# Substitutions in a nanobody against a prophage protein

Target, a prophage protein: MYVKGKTVVNQLNFLASEKVTSFTQTVDNTNYNVQTDDLGHKIIPAGTIYPTNDAKAIGVTYNEVDVTNGKQPVAVIQEGWVLGQRLPVAPSADAIKAMTAIHFKDIDALTAAQDGQV

Starting nanobody, numbered sequentially along its chain: QVQLVESGGGLVQAGGSLRLSCAASGSISGFNIMGWYRQAPGKQRELVAAIGSDGDTDYADSVKGRFTISRDNAKNTVYLQMNSLKPGDTAVYYCNLLQFRYGRVSDYWGQGTQVTVSS

Folding the sequences together gives this model.
Amino acid sequence: MYVKGKTVVNQLNFLASEKVTSFTQTVDNTNYNVQTDDLGHKIIPAGTIYPTNDAKAIGVTYNEVDVTNGKQPVAVIQEGWVLGQRLPVAPSADAIKAMTAIHFKDIDALTAAQDGQV
Amino acid sequence: QVQLVESGGGLVQAGGSLRLSCAASGSISGFNIMGWYRQAPGKQRELVAAIGSDGDTDYADSVKGRFTISRDNAKNTVYLQMNSLKPGDTAVYYCNLLQFRYGRVSDYWGQGTQVTVSS
């Protein structure tokens, strides 16, 4: 039986504006934020700080990616307006500083939360 | 809506070459990533090559140096040049488009084209 898939993969809730600039990157199951879902699949959620949640951060992932069977392409948002509290992992202070073109609309709330981690 | 139509598959002897094409029709705008995946019988679908609208590419290790992905943005068409083909490259090859706009991610797949490499 022929099956043609056409799906909206995600509708993002962490964007404060639809205007973003994205670049192509690749991820696999060595990414720090790999999650295992109910079916045992290895998933990197949309909104993951890329490549790591530290001073090396360059942006946040636009799409969810299933890396169970190997590497996959991913869009990384390098410029845009973001709600950091809606990301799957809260951005670190170093990541926020490194991502100079990511504007956190909720920066005051993020800063308050991060003070408890210092 | 976007439709993807693959072409260029077929039967070829080991060591030979094929060029796959995937034409995307419909409204394509904004950042997007096109790619080729393959699935052999009894195996999971795997990435072969990907190319973003930004021109960045990546390849599965098993095809590096033998396969080349390219795209013609004016025609919304992606190509896979497959050289030095091996029997292990036998699979159905699927075109994929990820489209990123308006805070949404859309995932489109073609119907697939069979590539068979005889020894």
């Amino acid at each position: 039986m022929y099956v043609k898939g056409k799906t909206v993969v995600n509708q993002l809730n962490f964007l404060a504006s639809e205007k973003v600039t994205s670049f192509t990157q690749t991820v696999d199951n060595t990414n720090y934020n790999v999650q295992t879902d109910d079916l045992g699949h290895k998933i990197i959620p949309a909104g993951t700080i890329y490549p790591t949640n530290d001073a090396k951060a360059i942006g946040v992932t636009y799409n969810e990616v299933d890396v169970t069977n190997g590497k996959q392409p991913v869009a990384v948002i390098q410029e845009g307006w973001v709600l950091g509290q809606r990301l799957p992992v809260a951005p670190s202070a170093d990541a926020i500083k490194a991502m100079t073109a990511i504007h956190f609309k909720d920066i005051d709330a993020l800063t308050a939360a991060q003070d408890g981690q210092v | 809506q976007v439709q993807l139509v693959e072409s260029g598959g077929g039967l070829v002897q080991a060591g030979g070459s094929l060029r796959l094409s995937c034409a995307a029709s419909g409204s394509i705008s904004g950042f997007n990533i096109m790619g080729w995946y393959r699935q052999a019988p009894g195996k999971q679908r795997e990435l072969v090559a990907a190319i973003g609208s930004d021109g960045d590419t990546d390849y599965a290790d098993s095809v590096k140096g033998r396969f080349t992905i390219s795209r013609d943005n004016a025609k919304n068409t992606v190509y896979l040049q497959m050289n030095s083909l091996k029997p292990g490259d036998t699979a159905v090859y699927y075109c994929n488009l990820l489209q990123f706009r308006y805070g949404r991610v859309s995932d489109y797949w073609g119907q697939g084209t069979q590539v068979t490499v005889s020894s």

All structures and binding outcomes here were computed rather than measured.

Mutant 1. The nanobody variant with Tyr59Asp and Phe100Ile showed greatly reduced predicted binding against the starting design, the first baseline. In CDR2, the Tyr59 backbone had hydrogen-bonded to target Lys71. In CDR3, Phe100 had packed against target Tyr62, Asn63 and Ala75. The mutant had no reliable pose, and the two effects could not be separated.

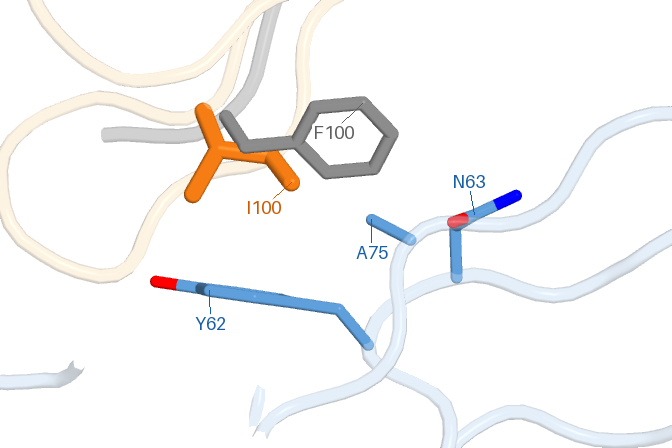
Phe100Ile beside target Tyr62, Asn63 and Ala75, with the old side chain gray, the new one orange and target residues blue. Each close-up shows one of several predicted models, with close polar atoms joined by dashes; only those that persist from model to model count as bonds in the text.

Mutant 2. With Phe100Trp and Arg104Asn in CDR3, the complex was predicted to form far less readily. Arg104 had only grazed target Asn10, Gln11 and Tyr62. Tryptophan's larger ring may have fitted the Phe100 site poorly, but no dependable pose emerged to show this.

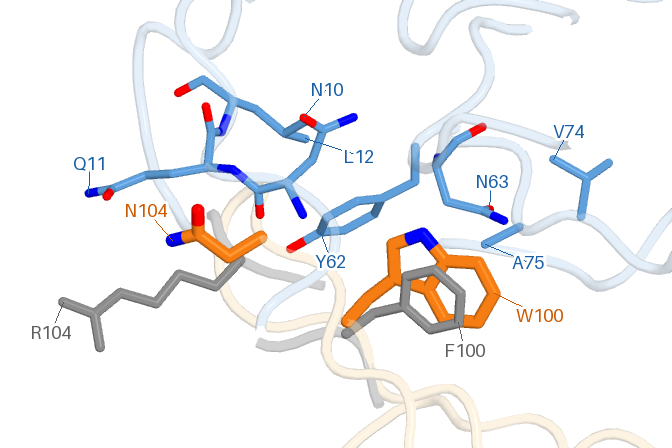
Phe100Trp and Arg104Asn, overlaid on the baseline pose, near target Asn10, Gln11, Tyr62 and Asn63.

Mutant 3. Relative to the baseline, Gly52Leu and Phe100Leu made the predicted interaction much weaker. Gly52, in CDR2, had lain just within reach of target Thr24. Leucine added bulk there and replaced the flat ring at 100. Either could have mattered, as the pose was unresolved.

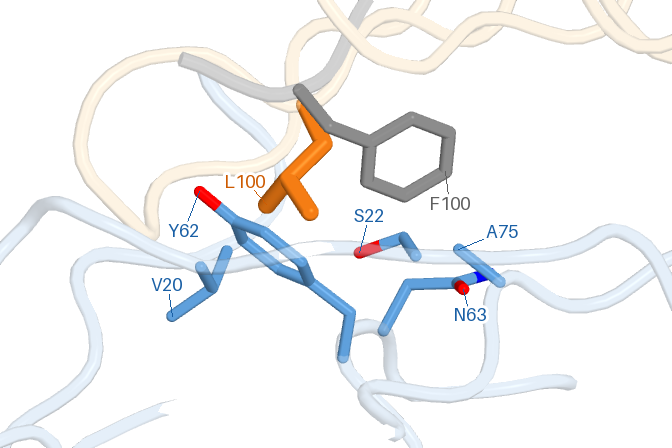
Phe100Leu, overlaid on the baseline pose, near target Tyr62, Asn63 and Ala75.

Mutant 4. Modelled binding after Ile33Ser and Phe100Leu moved sharply downward. Ile33, in CDR1, had rested against target Thr24, Pro73 and Val74. Small, polar serine would be expected to cover that largely nonpolar patch poorly, although the mutant could not be placed with confidence.

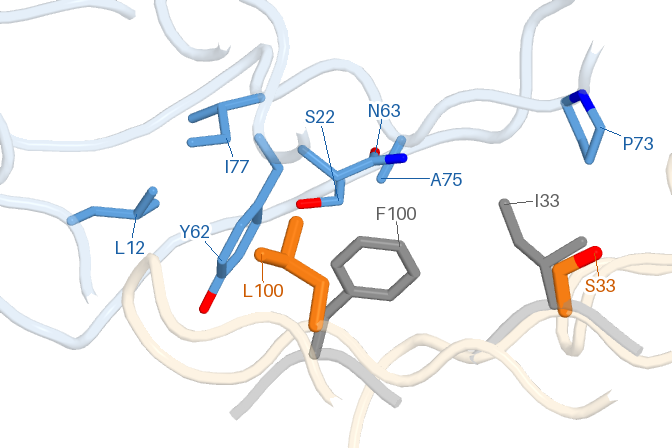
Phe100Leu and Ile33Ser, overlaid on the baseline pose, near target Tyr62, Asn63, Pro73 and Ala75.

Mutant 5. The Gly52Ser and Tyr102Phe variant showed much poorer predicted binding. Tyr102, in CDR3, had packed against target Glu18. One substitution added a small side chain near target Thr24 and the other removed a hydroxyl. With no trustworthy pose, the size of the loss went unexplained.

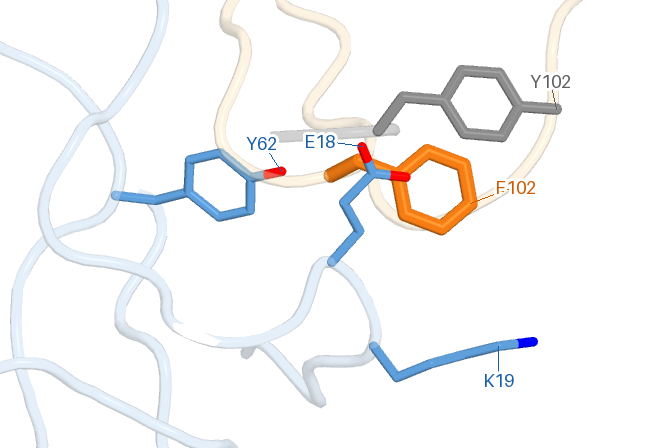
Tyr102Phe, overlaid on the baseline pose, near target Glu18, Lys19 and Tyr62.

Mutant 6. With Arg101Gly in CDR3, the complex was predicted to form more readily. Arginine had only brushed target Tyr62, whereas glycine hydrogen-bonded to it through the backbone. Glycine's flexibility plausibly let the loop settle closer, although binder Val105 lost its backbone bond to target Asn10. This mutant became the baseline.

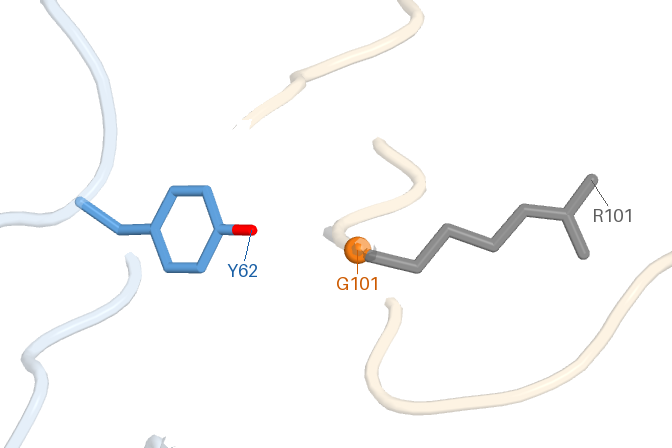
Arg101Gly beside target Tyr62.

Mutant 7. Phe31Ile and Phe100Tyr made the predicted interaction far weaker than the baseline's. Phe31, in CDR1, had covered target Ser22, Phe23, Thr24 and Ala75, but isoleucine made only glancing contacts. Tyr100 kept the old packing and added hydrogen bonds to target Asn63 and the Ala75 backbone. The lost ring at 31 was therefore a plausible cause, though it was not tested alone.

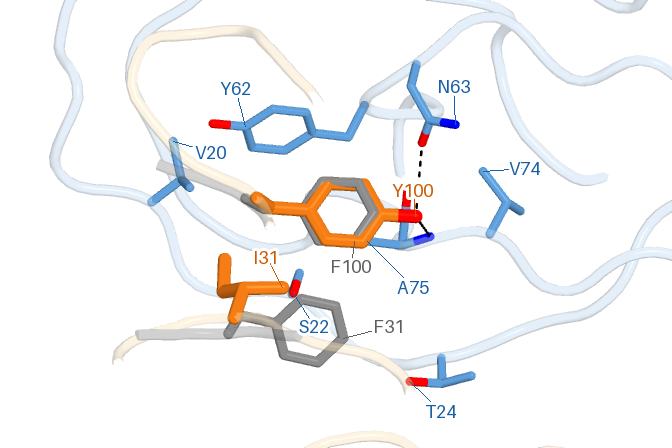
Phe100Tyr and Phe31Ile among target Ser22, Thr24, Tyr62, Asn63 and Ala75.

Mutant 8. Modelled binding after Asp58Asn in CDR2 moved neither clearly up nor down. Asparagine kept the hydrogen bond to target Thr26 but lost the packing there and the salt bridge to target Lys71. Binder Asp61 paired with that lysine instead, and binder Val105 and Asp107 gained backbone bonds to target Asn10 and Val8, perhaps compensating. The baseline stayed unchanged.

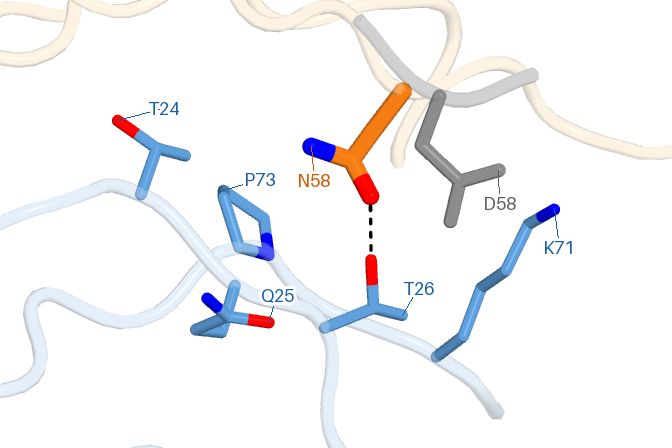
Asp58Asn near target Thr26 and Lys71.

Mutant 9. The Thr57Ala and Asp107Gln variant showed improved predicted binding. Position 57, in CDR2, made no lasting contact before or after. In CDR3, Gln107 lost aspartate's backbone bond to target Thr7 and only skimmed that strand. Elsewhere, binder Val105 regained its bond to target Asn10, and binder Asp61 formed a salt bridge with target Lys71, so the benefit may have been indirect. Both substitutions entered the baseline.

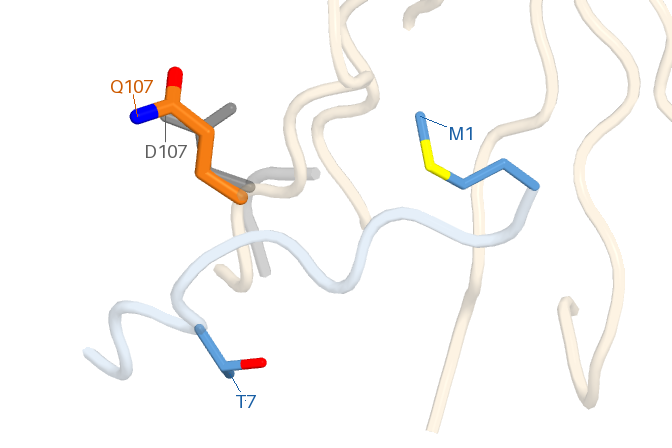
Asp107Gln near target Met1 and Thr7.

Mutant 10. With Tyr59Val and Phe100Trp, the complex was predicted to form much less readily. Val59 kept the backbone bond to target Lys71, and Trp100 kept phenylalanine's partners. However, binder Gly101 lost its bond to target Tyr62, binder Tyr102 left target Glu18, and the Asp61 salt bridge disappeared. The larger ring may have displaced its loop neighbours.

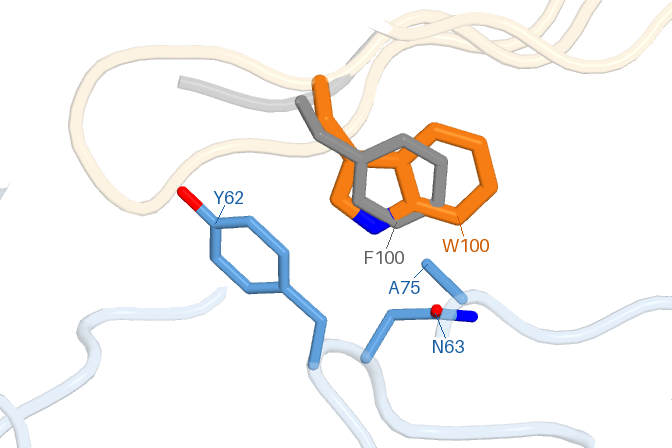
Phe100Trp beside target Tyr62, Asn63 and Ala75.

Mutant 11. Relative to the baseline, Ile33Met and Ser106Tyr made the predicted interaction weaker. Methionine reached target Val74 and Ala75 as well as Thr24 and Pro73. In CDR3, Tyr106, like serine, only skirted target Thr7, Val8 and Val9. These contacts did not explain the decline.

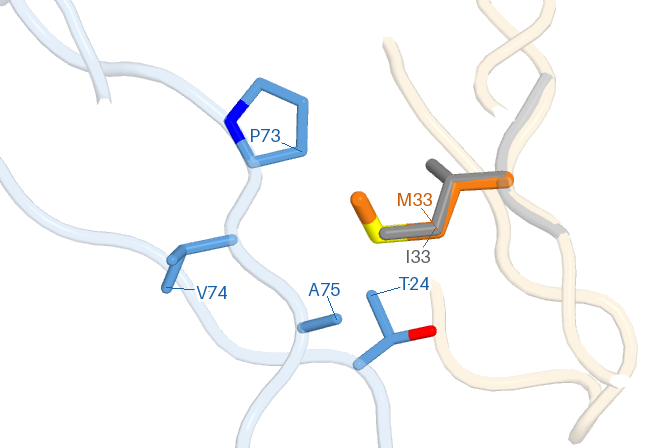
Ile33Met among target Thr24, Pro73, Val74 and Ala75.

Mutant 12. Modelled binding after Ile33Met and Asp54Gly moved steeply downward. Methionine again reached further, but glycine gave up the hydrogen bonds from Asp54, in CDR2, to the side chain and backbone of target Thr24. Framework Tyr37 also lost its packing against target Gln72, while binder Gln107 gained a backbone bond to target Thr7. The steeper fall than in mutant 11 suggested that Asp54 was an anchor.

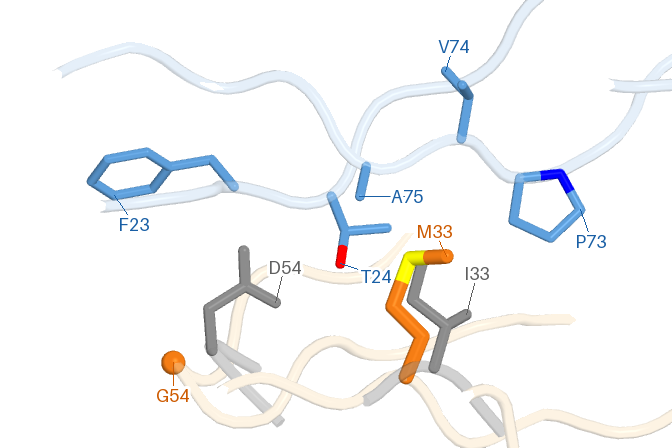
Ile33Met and Asp54Gly near target Phe23, Thr24, Pro73 and Val74.

Mutant 13. The Phe31Arg and Gly52Pro variant showed greatly reduced predicted binding. Arginine made only marginal contact with target Ser22 and Phe23, where the ring had lain. Proline packed against target Thr24, but framework Tyr37, Gln44 and Leu47 lost packing against target Gln72, Asn69 and Lys71, respectively. Together with a new bond from Gln44 to target His41, this suggested that the nanobody had shifted.

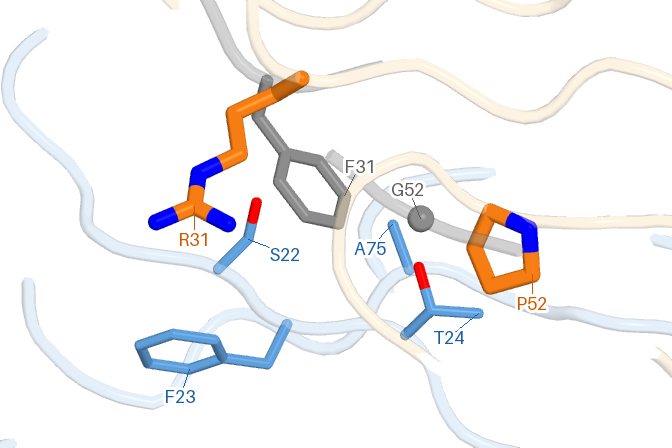
Phe31Arg and Gly52Pro near target Ser22, Phe23, Thr24 and Ala75.

Mutant 14. With Asp54Asn and Tyr102Arg, the complex was predicted to form less readily. Despite its similar shape, asparagine lost both hydrogen bonds to target Thr24, suggesting that they needed the carboxylate. Arg102 packed against target Glu18 without forming a salt bridge, and binder Val105 lost its bond to target Asn10.

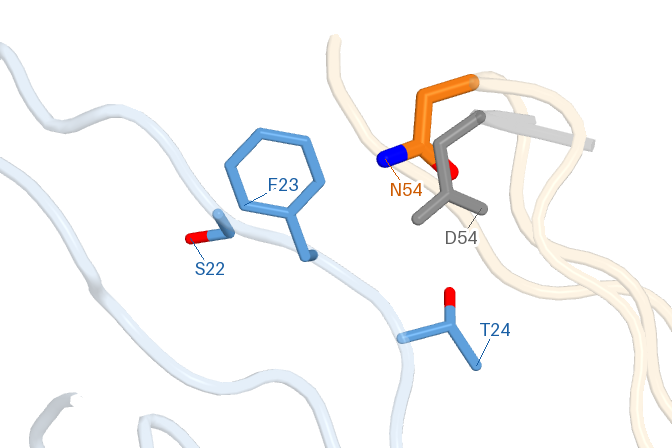
Asp54Asn beside target Ser22, Phe23 and Thr24.

Mutant 15. Relative to the baseline, Asp56Ser and Gly103Tyr made the predicted interaction stronger. Position 56, in CDR2, remained on the fringe of target Thr24. In CDR3, Tyr103 kept glycine's backbone bond to target Leu12 but lost the one to target Tyr62. Neighbouring Tyr102 gained packing against target Leu15 and Ser17 and a hydrogen bond to the Leu15 backbone, perhaps because the loop was reshaped. Both substitutions were carried forward.

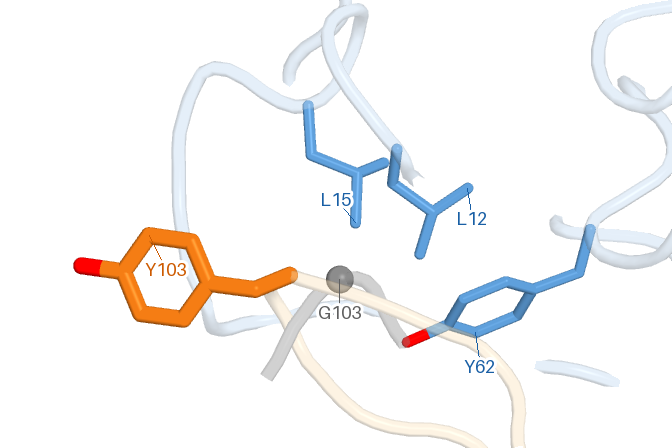
Gly103Tyr near target Leu12, Leu15 and Tyr62.

Mutant 16. Modelled binding after Asp58Asn and Phe100Trp moved far downward. Asn58 lost the hydrogen bond to target Thr26 and the salt bridge to target Lys71. Trp100 gained a bond to the target Tyr62 backbone, but binder Gly101, Tyr102 and Arg104 lost contacts with target Tyr62, Leu15 and Gln11, respectively. Since Asp58Asn alone had been about neutral on an earlier baseline, tryptophan was the likelier cause.

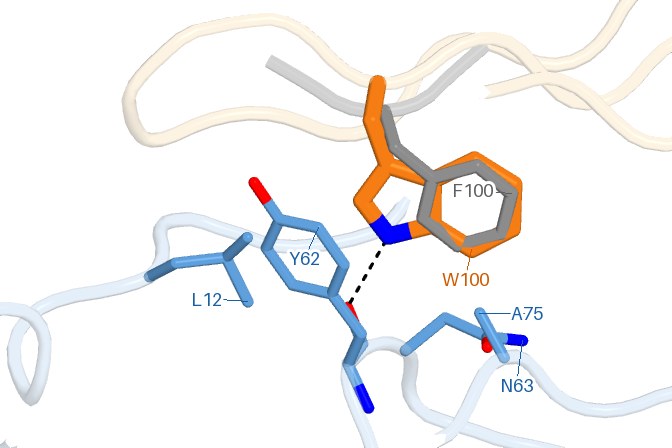
Phe100Trp near target Leu12, Tyr62, Asn63 and Ala75.

The best design was mutant 15, carrying Asp56Ser, Thr57Ala, Arg101Gly, Gly103Tyr and Asp107Gln. It had a confidently modelled interface and was predicted to bind far better than the start.

Final sequence: QVQLVESGGGLVQAGGSLRLSCAASGSISGFNIMGWYRQAPGKQRELVAAIGSDGSADYADSVKGRFTISRDNAKNTVYLQMNSLKPGDTAVYYCNLLQFGYYRVSQYWGQGTQVTVSS

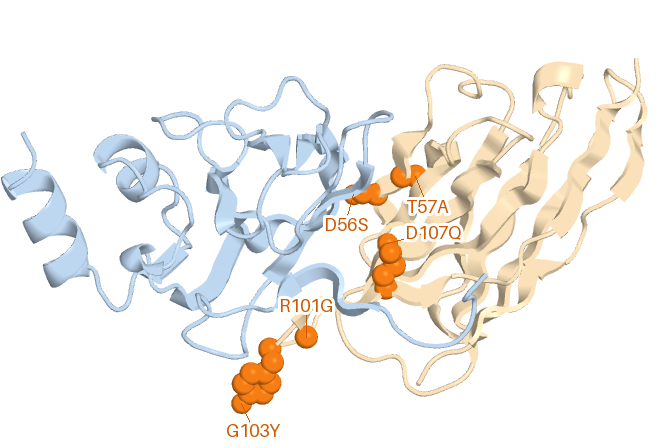
The final complex, with the target pale blue, the binder pale orange and side chains that differ from the start as orange spheres.

The predictions favored phenylalanine at binder position 31, over target Ser22 to Thr24, and at 100, against target Tyr62, Asn63 and Ala75. They also favored Ile33 against target Thr24 and Pro73, and Asp54 hydrogen-bonded to target Thr24. Binder Asp58 engaged target Thr26 and Lys71, though its charge seemed dispensable. Framework Tyr37, Gln44 and Leu47, all untested, held the target stretch from Asn69 to Pro73.

In CDR3, the predictions favored glycine at 101 and Tyr102 against target Leu15, Ser17 and Glu18. The backbones of binder Tyr103, Val105 and Gln107 finally paired with the target between Thr7 and Leu12, so loop shape probably mattered alongside side-chain chemistry.

The changes to avoid were replacing either phenylalanine, especially with tryptophan at 100, removing the carboxylate at 54, and adding a side chain at 52. Each was tested only alongside another substitution, so these cautions remained inferences.